# Mutations at a nanobody interface with archaeal elongation factor 1-beta

The starting design is a nanobody modelled against the β-strands of archaeal elongation factor 1-beta.

Target sequence: MATVGVIIQVVPGSPDADFDKISEECSKLIKAFAETERVDVKLEPMAFGLKAIKLLFLMEEEKGDLEPLEEQLKKVEGVQNAETIDVRRTIG

Starting nanobody: QVQLQESGGGLVQPGGSLRLSCAASGRTIRTDVISWFRQAPGKEREFVAVAMGRDFMAFYADSVQGRFTVSRDDAKNTVYLQMNSLKPEDTAVYYCAITTGYYGDDSADYWGQGTQVTVSA

CDR2 covers a hydrophobic patch around target Ile7, Leu56 and Leu58, while CDR3 follows target Val87 to Ile91. CDR1 meets target Arg88, and the framework reaches target Arg38 and Ile91. Every structure and outcome here reflects a computed prediction rather than an experiment.

Numbering is sequential along each chain, not an antibody scheme, and residues belong to the nanobody unless marked as the target's. Each mutant is compared with its parent, the best design so far.

## Y103R/S107E

Tyr103 contacts target Val4, Glu61 and Val87, and Ser107 hydrogen-bonds to target Arg89. The mutant ranks lower. Arg103 and Glu107 form salt bridges with target Glu61 and Arg89 respectively, apparently too little to replace the tyrosine's packing and its backbone bond to target Val87.

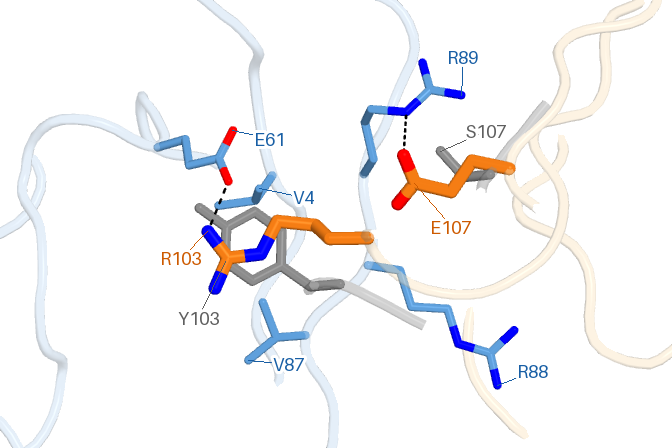
Y103R/S107E near target Glu61 and Arg89, with old side chains gray, new ones orange and target residues blue. In every panel, a dashed line is a polar contact in that particular model; the text follows the consensus of the predictions, so the two can differ.

## D32E/Y103F

Asp32 grazes target Arg88, while Tyr103 hydrogen-bonds to target Glu61. Predicted affinity decreases sharply. No reliable pose emerges, and either the longer acid or the missing hydroxyl could be responsible.

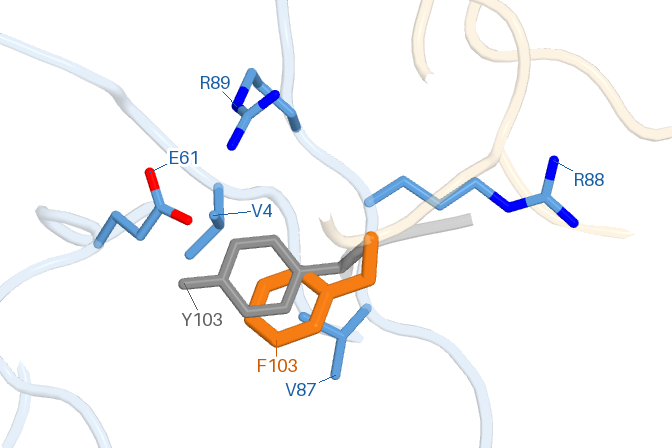
Y103F beside target Val4, Glu61 and Val87.

## G101D

Gly101 lies just within reach of target Arg88. The mutant is a poorer predicted binder. Aspartate gains no salt bridge, and Tyr103 loses target Val4 and Glu61, suggesting that the added side chain shifts CDR3.

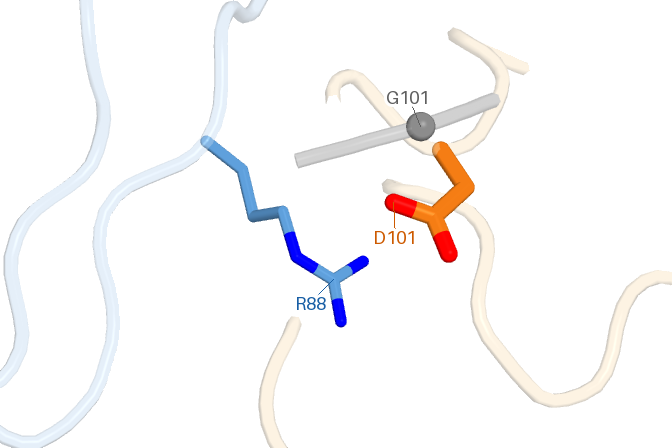
G101D beside target Arg88.

## D32E/T99I

Asp32 sits at the edge of target Arg88, and Thr99 rests against target Arg89. This pair ranks far lower. The model cannot place it confidently. Both D32E mutants fare similarly, which casts suspicion on that mutation without isolating it.

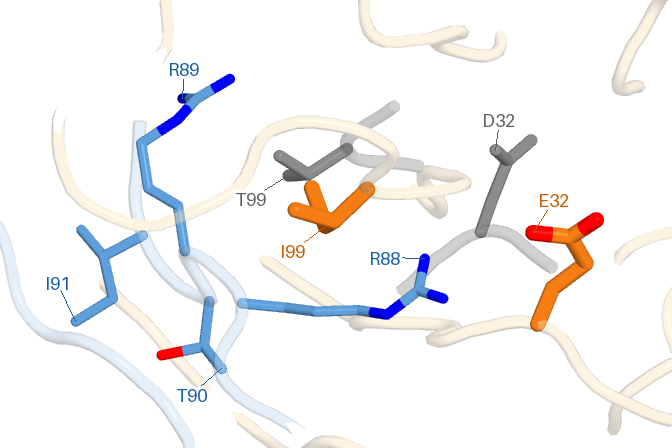
D32E/T99I along target Arg88 to Ile91.

## G101K/Y103R

Gly101 skims target Arg88, and Tyr103 lies against target Val4, Glu61 and Val87. The mutant underperforms badly in silico. Its pose is uncertain, but two added positive charges may be repelled by target Arg88 and Arg89.

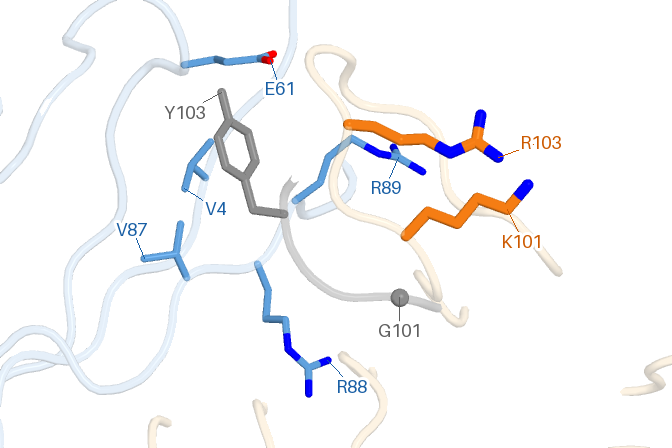
G101K/Y103R overlaid on the parent's pose, near target Glu61, Arg88 and Arg89.

## G53N

In CDR2, Gly53 makes marginal contact with target Ile7 and Asp86. Predicted affinity decreases greatly. No dependable pose results; the position may lack room for a side chain or need glycine's backbone flexibility.

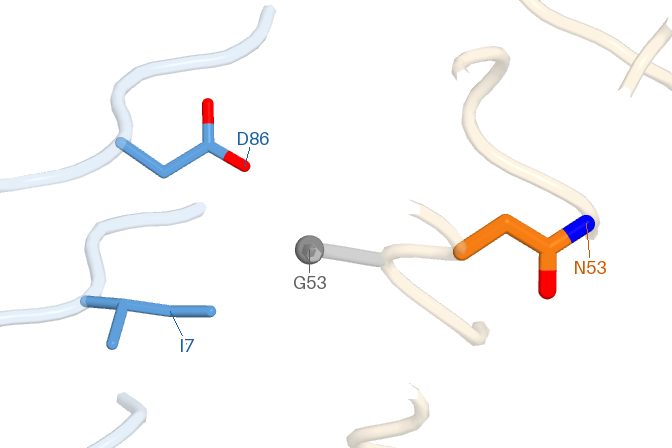
G53N overlaid on the parent's pose, near target Ile7 and Asp86.

## F59M

Phe59 leans on target Arg38 and Leu58. Predicted affinity increases, and F59M is carried forward. Methionine keeps both contacts and adds target Leu56 and Phe57, probably because a flexible chain follows the sheet more closely than a rigid ring.

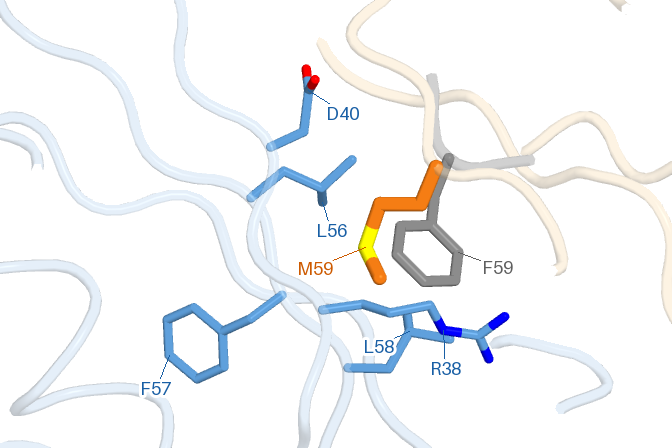
F59M among target Arg38, Leu56, Phe57 and Leu58.

## D55S/S107I

Asp55 contacts target Lys42 and forms a salt bridge with target Lys54, though close to the like-charged target Glu44. Ser107 hydrogen-bonds to target Arg89. The mutant is a much poorer predicted binder. Its placement is unresolved, but giving up polar interactions in two loops could explain the drop.

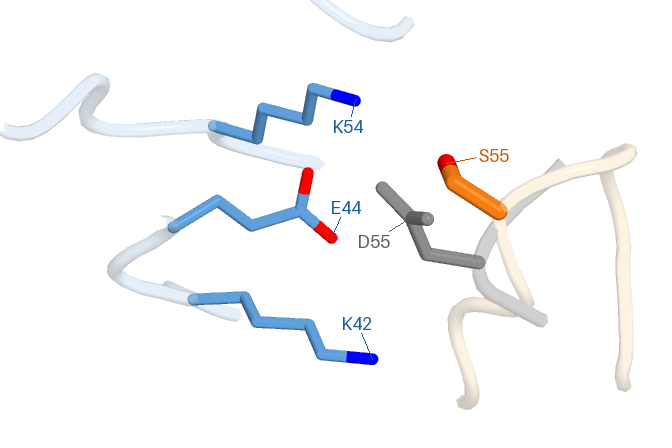
D55S overlaid on the parent's pose, near target Lys42, Glu44 and Lys54.

## Y103R/D109Q

Tyr103 contacts target Val4, Glu61, Val87 and Arg88, while Asp109 pairs with target Arg89 and touches target Ile91. The combination ranks lower. Arg103 bonds to the backbone of target Glu61 and Gly64 but no longer to that of target Val87. Gln109 keeps its packing without the salt bridge. Either lost interaction may matter.

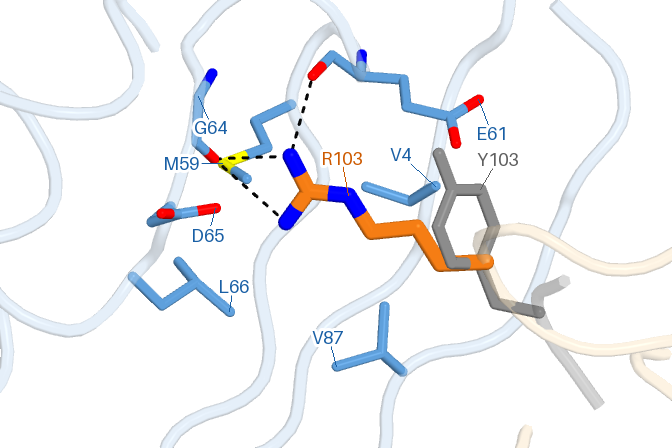
Y103R near target Val4, Glu61, Gly64 and Val87.

## V33I/M57F

Val33 touches target Arg88, and Met57 nestles among target Ile7, Asp40 to Lys42 and Lys54 to Leu56. A large decrease in predicted affinity follows. There is no trustworthy pose to inspect, though the bulkier side chains may overfill closely fitted sites.

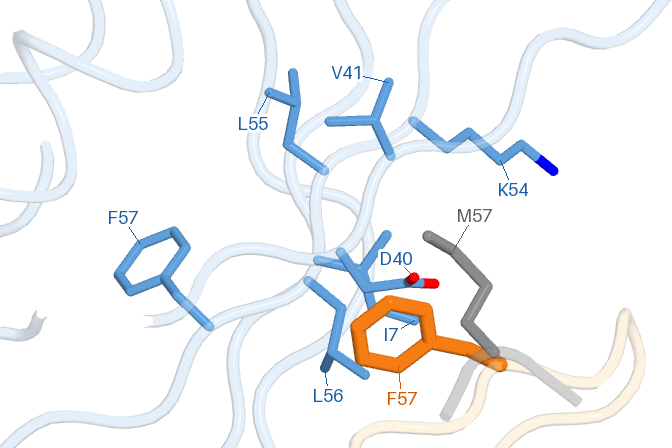
M57F overlaid on the parent's pose, among target Ile7, Asp40, Lys54 and Leu56.

## T99R/S107T

Thr99 and Ser107 both engage target Arg89, by packing and hydrogen bonding respectively. The mutant ranks much lower. Arg99 reaches target Arg88, Thr90 and Ile91, but Thr107 has no stable contact and Asp109 loses its salt bridge. Stripping target Arg89 of these partners is the likely cost.

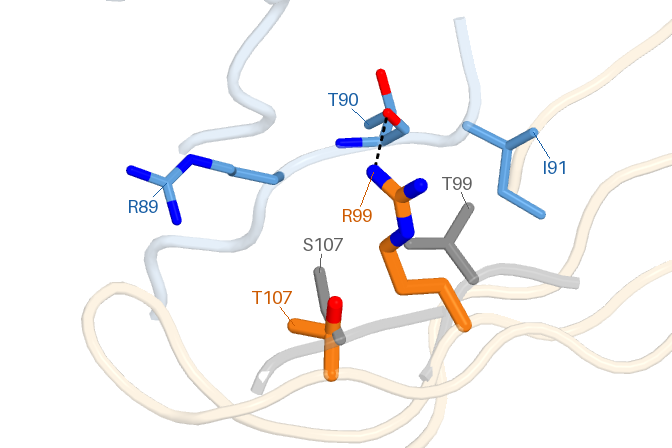
T99R/S107T beside target Arg89, Thr90 and Ile91.

## I98G/A108D

Ile98 has no consistent target contact, and Ala108 only brushes target Arg89. The mutant outperforms its parent in silico, and both mutations are kept. The new residues hardly touch the target, but Thr99 now hydrogen-bonds to target Arg89, the Ala58 backbone bonds to target Asp40, and Val50 meets target Thr90. Some packing is lost elsewhere. The benefit may come from a resettled CDR3 or from negative charge near target Arg89.

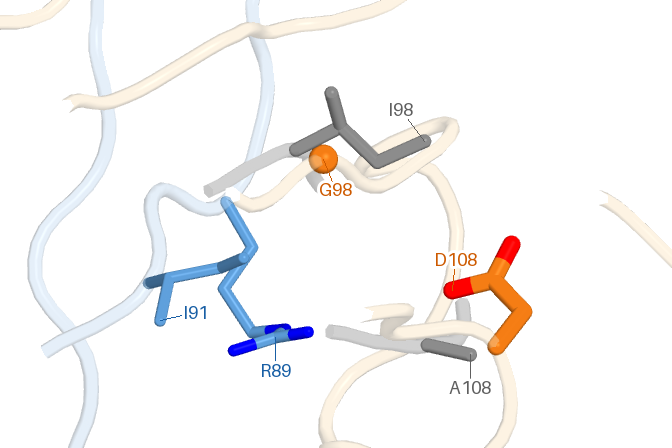
I98G/A108D near target Arg89 and Ile91.

## D55V/A58V

Asp55 bonds through its backbone to target Lys42 and still pairs with target Lys54 near target Glu44. The Ala58 backbone bonds to target Asp40. This mutant is a better predicted binder and becomes the parent. Val55 lies against target Ile7 and Lys54, while Val58 makes little contact. The Phe56 backbone takes over the bond to target Lys42, and Arg54 bonds to the backbone of target Ile85, albeit near the like-charged target Arg88. Extra hydrophobic contact and relief of acidic repulsion plausibly outweigh the lost salt bridge, though neither mutation is tested alone.

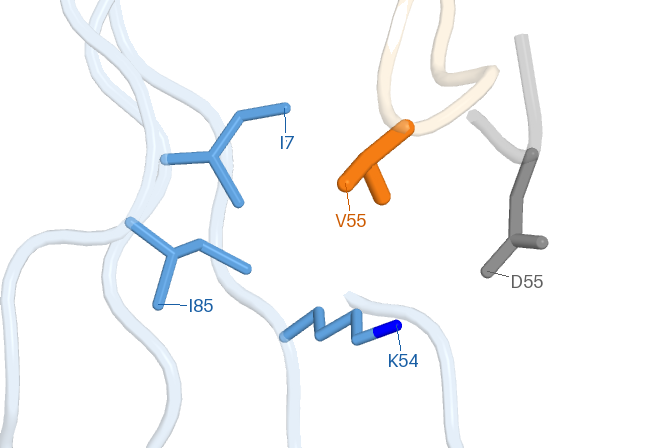
D55V near target Ile7, Lys54 and Ile85, with the earlier nanobody overlaid on the mutant's pose.

## A97Q

Ala97 scarcely reaches target Ile91. Predicted affinity decreases steeply. Glutamine presses against that residue and Tyr103 regains earlier contacts, but Thr99 loses target Ile91 and Gly101 loses a backbone bond to target Arg89. The larger side chain seems to displace CDR3.

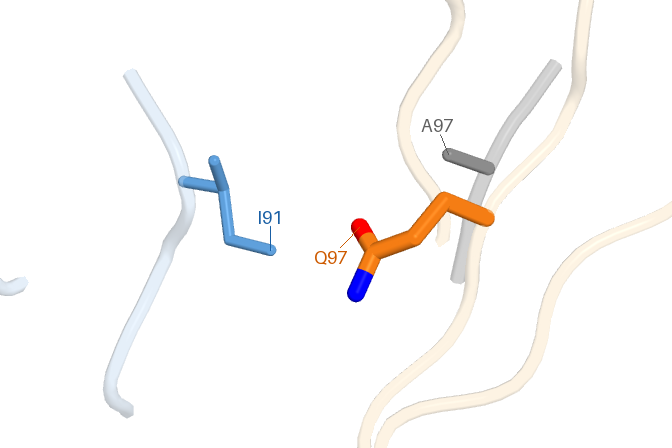
A97Q beside target Ile91.

## V50N/Y102L

Val50 contacts target Leu58 and Thr90, while Tyr102 lies against target Arg88 and hydrogen-bonds to it. The pair underperforms by a wide margin in silico. Asn50 loses target Leu58, and Leu102 retains only the packing. A polar group at the hydrophobic patch and the missing hydrogen bond may both contribute, despite a new salt bridge from Arg54 to target Asp86.

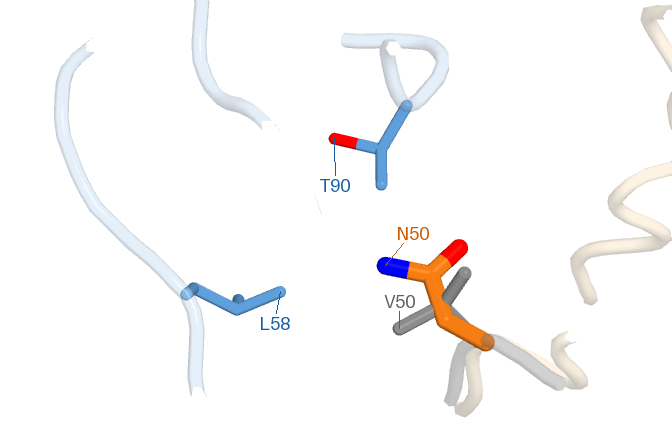
V50N beside target Leu58 and Thr90.

## G101T

In this parent, Gly101 bonds backbone to backbone with target Arg89. The mutant ranks far lower. Threonine only grazes target Arg88 and Arg89, and Tyr102 loses its hydrogen bond. As with G101D, a side chain here appears to disturb the loop's fit.

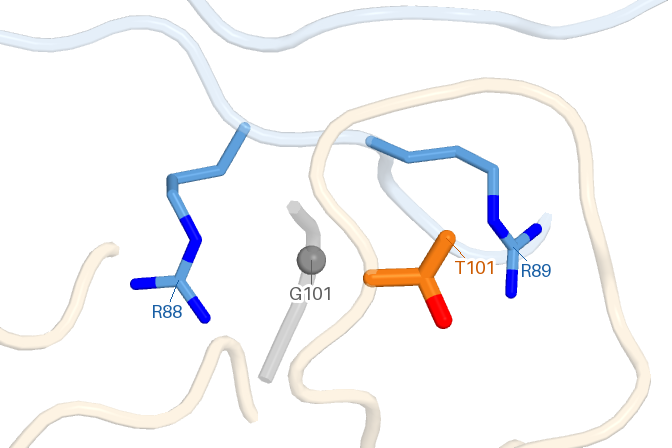
G101T near target Arg88 and Arg89.

## D55V/A58V/F59M/I98G/A108D

The best design overall carries these five mutations. It ranks far higher than the starting nanobody, and its interface is predicted with confidence.

Final nanobody: QVQLQESGGGLVQPGGSLRLSCAASGRTIRTDVISWFRQAPGKEREFVAVAMGRVFMVMYADSVQGRFTVSRDDAKNTVYLQMNSLKPEDTAVYYCAGTTGYYGDDSDDYWGQGTQVTVSA

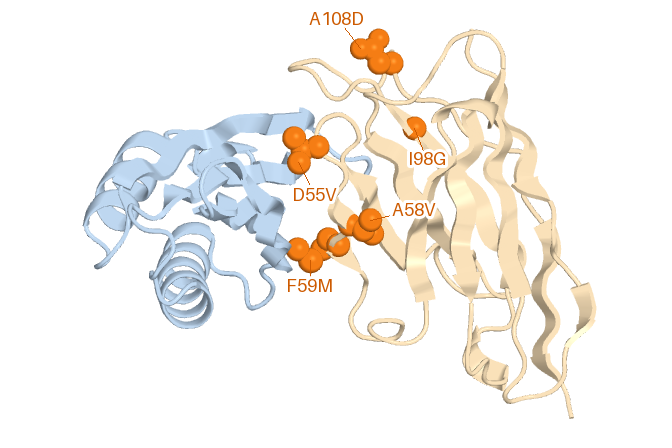
The final complex, with the target pale blue, the nanobody pale orange and side chains that differ from the start as orange spheres.

Against this target, the predictions favor nonpolar side chains over target Ile7, Leu56 and Leu58. Val50, Met52, Val55, Met57 and Met59 supply them, with methionine preferred to phenylalanine at position 59. Asp62 and Gln65 add polar contacts with target Arg38 at the rim.

Along the target's C-terminal stretch, the predictions favor hydrogen-bonding and acidic partners: Thr31, Thr100 and Tyr102 for target Arg88, and Thr99, Gly101, Asp105 and Asp109 for target Arg89, several acting through their backbones. The aromatic Phe37 and Trp111 cover target Ile91.

The clearest predicted penalties come from enlarging Gly53, Ala97 or Gly101, each tested alone. With less certainty, the paired mutations argue against adding positive charge to CDR3, lengthening Asp32, making position 50 polar or putting an aromatic ring at position 57.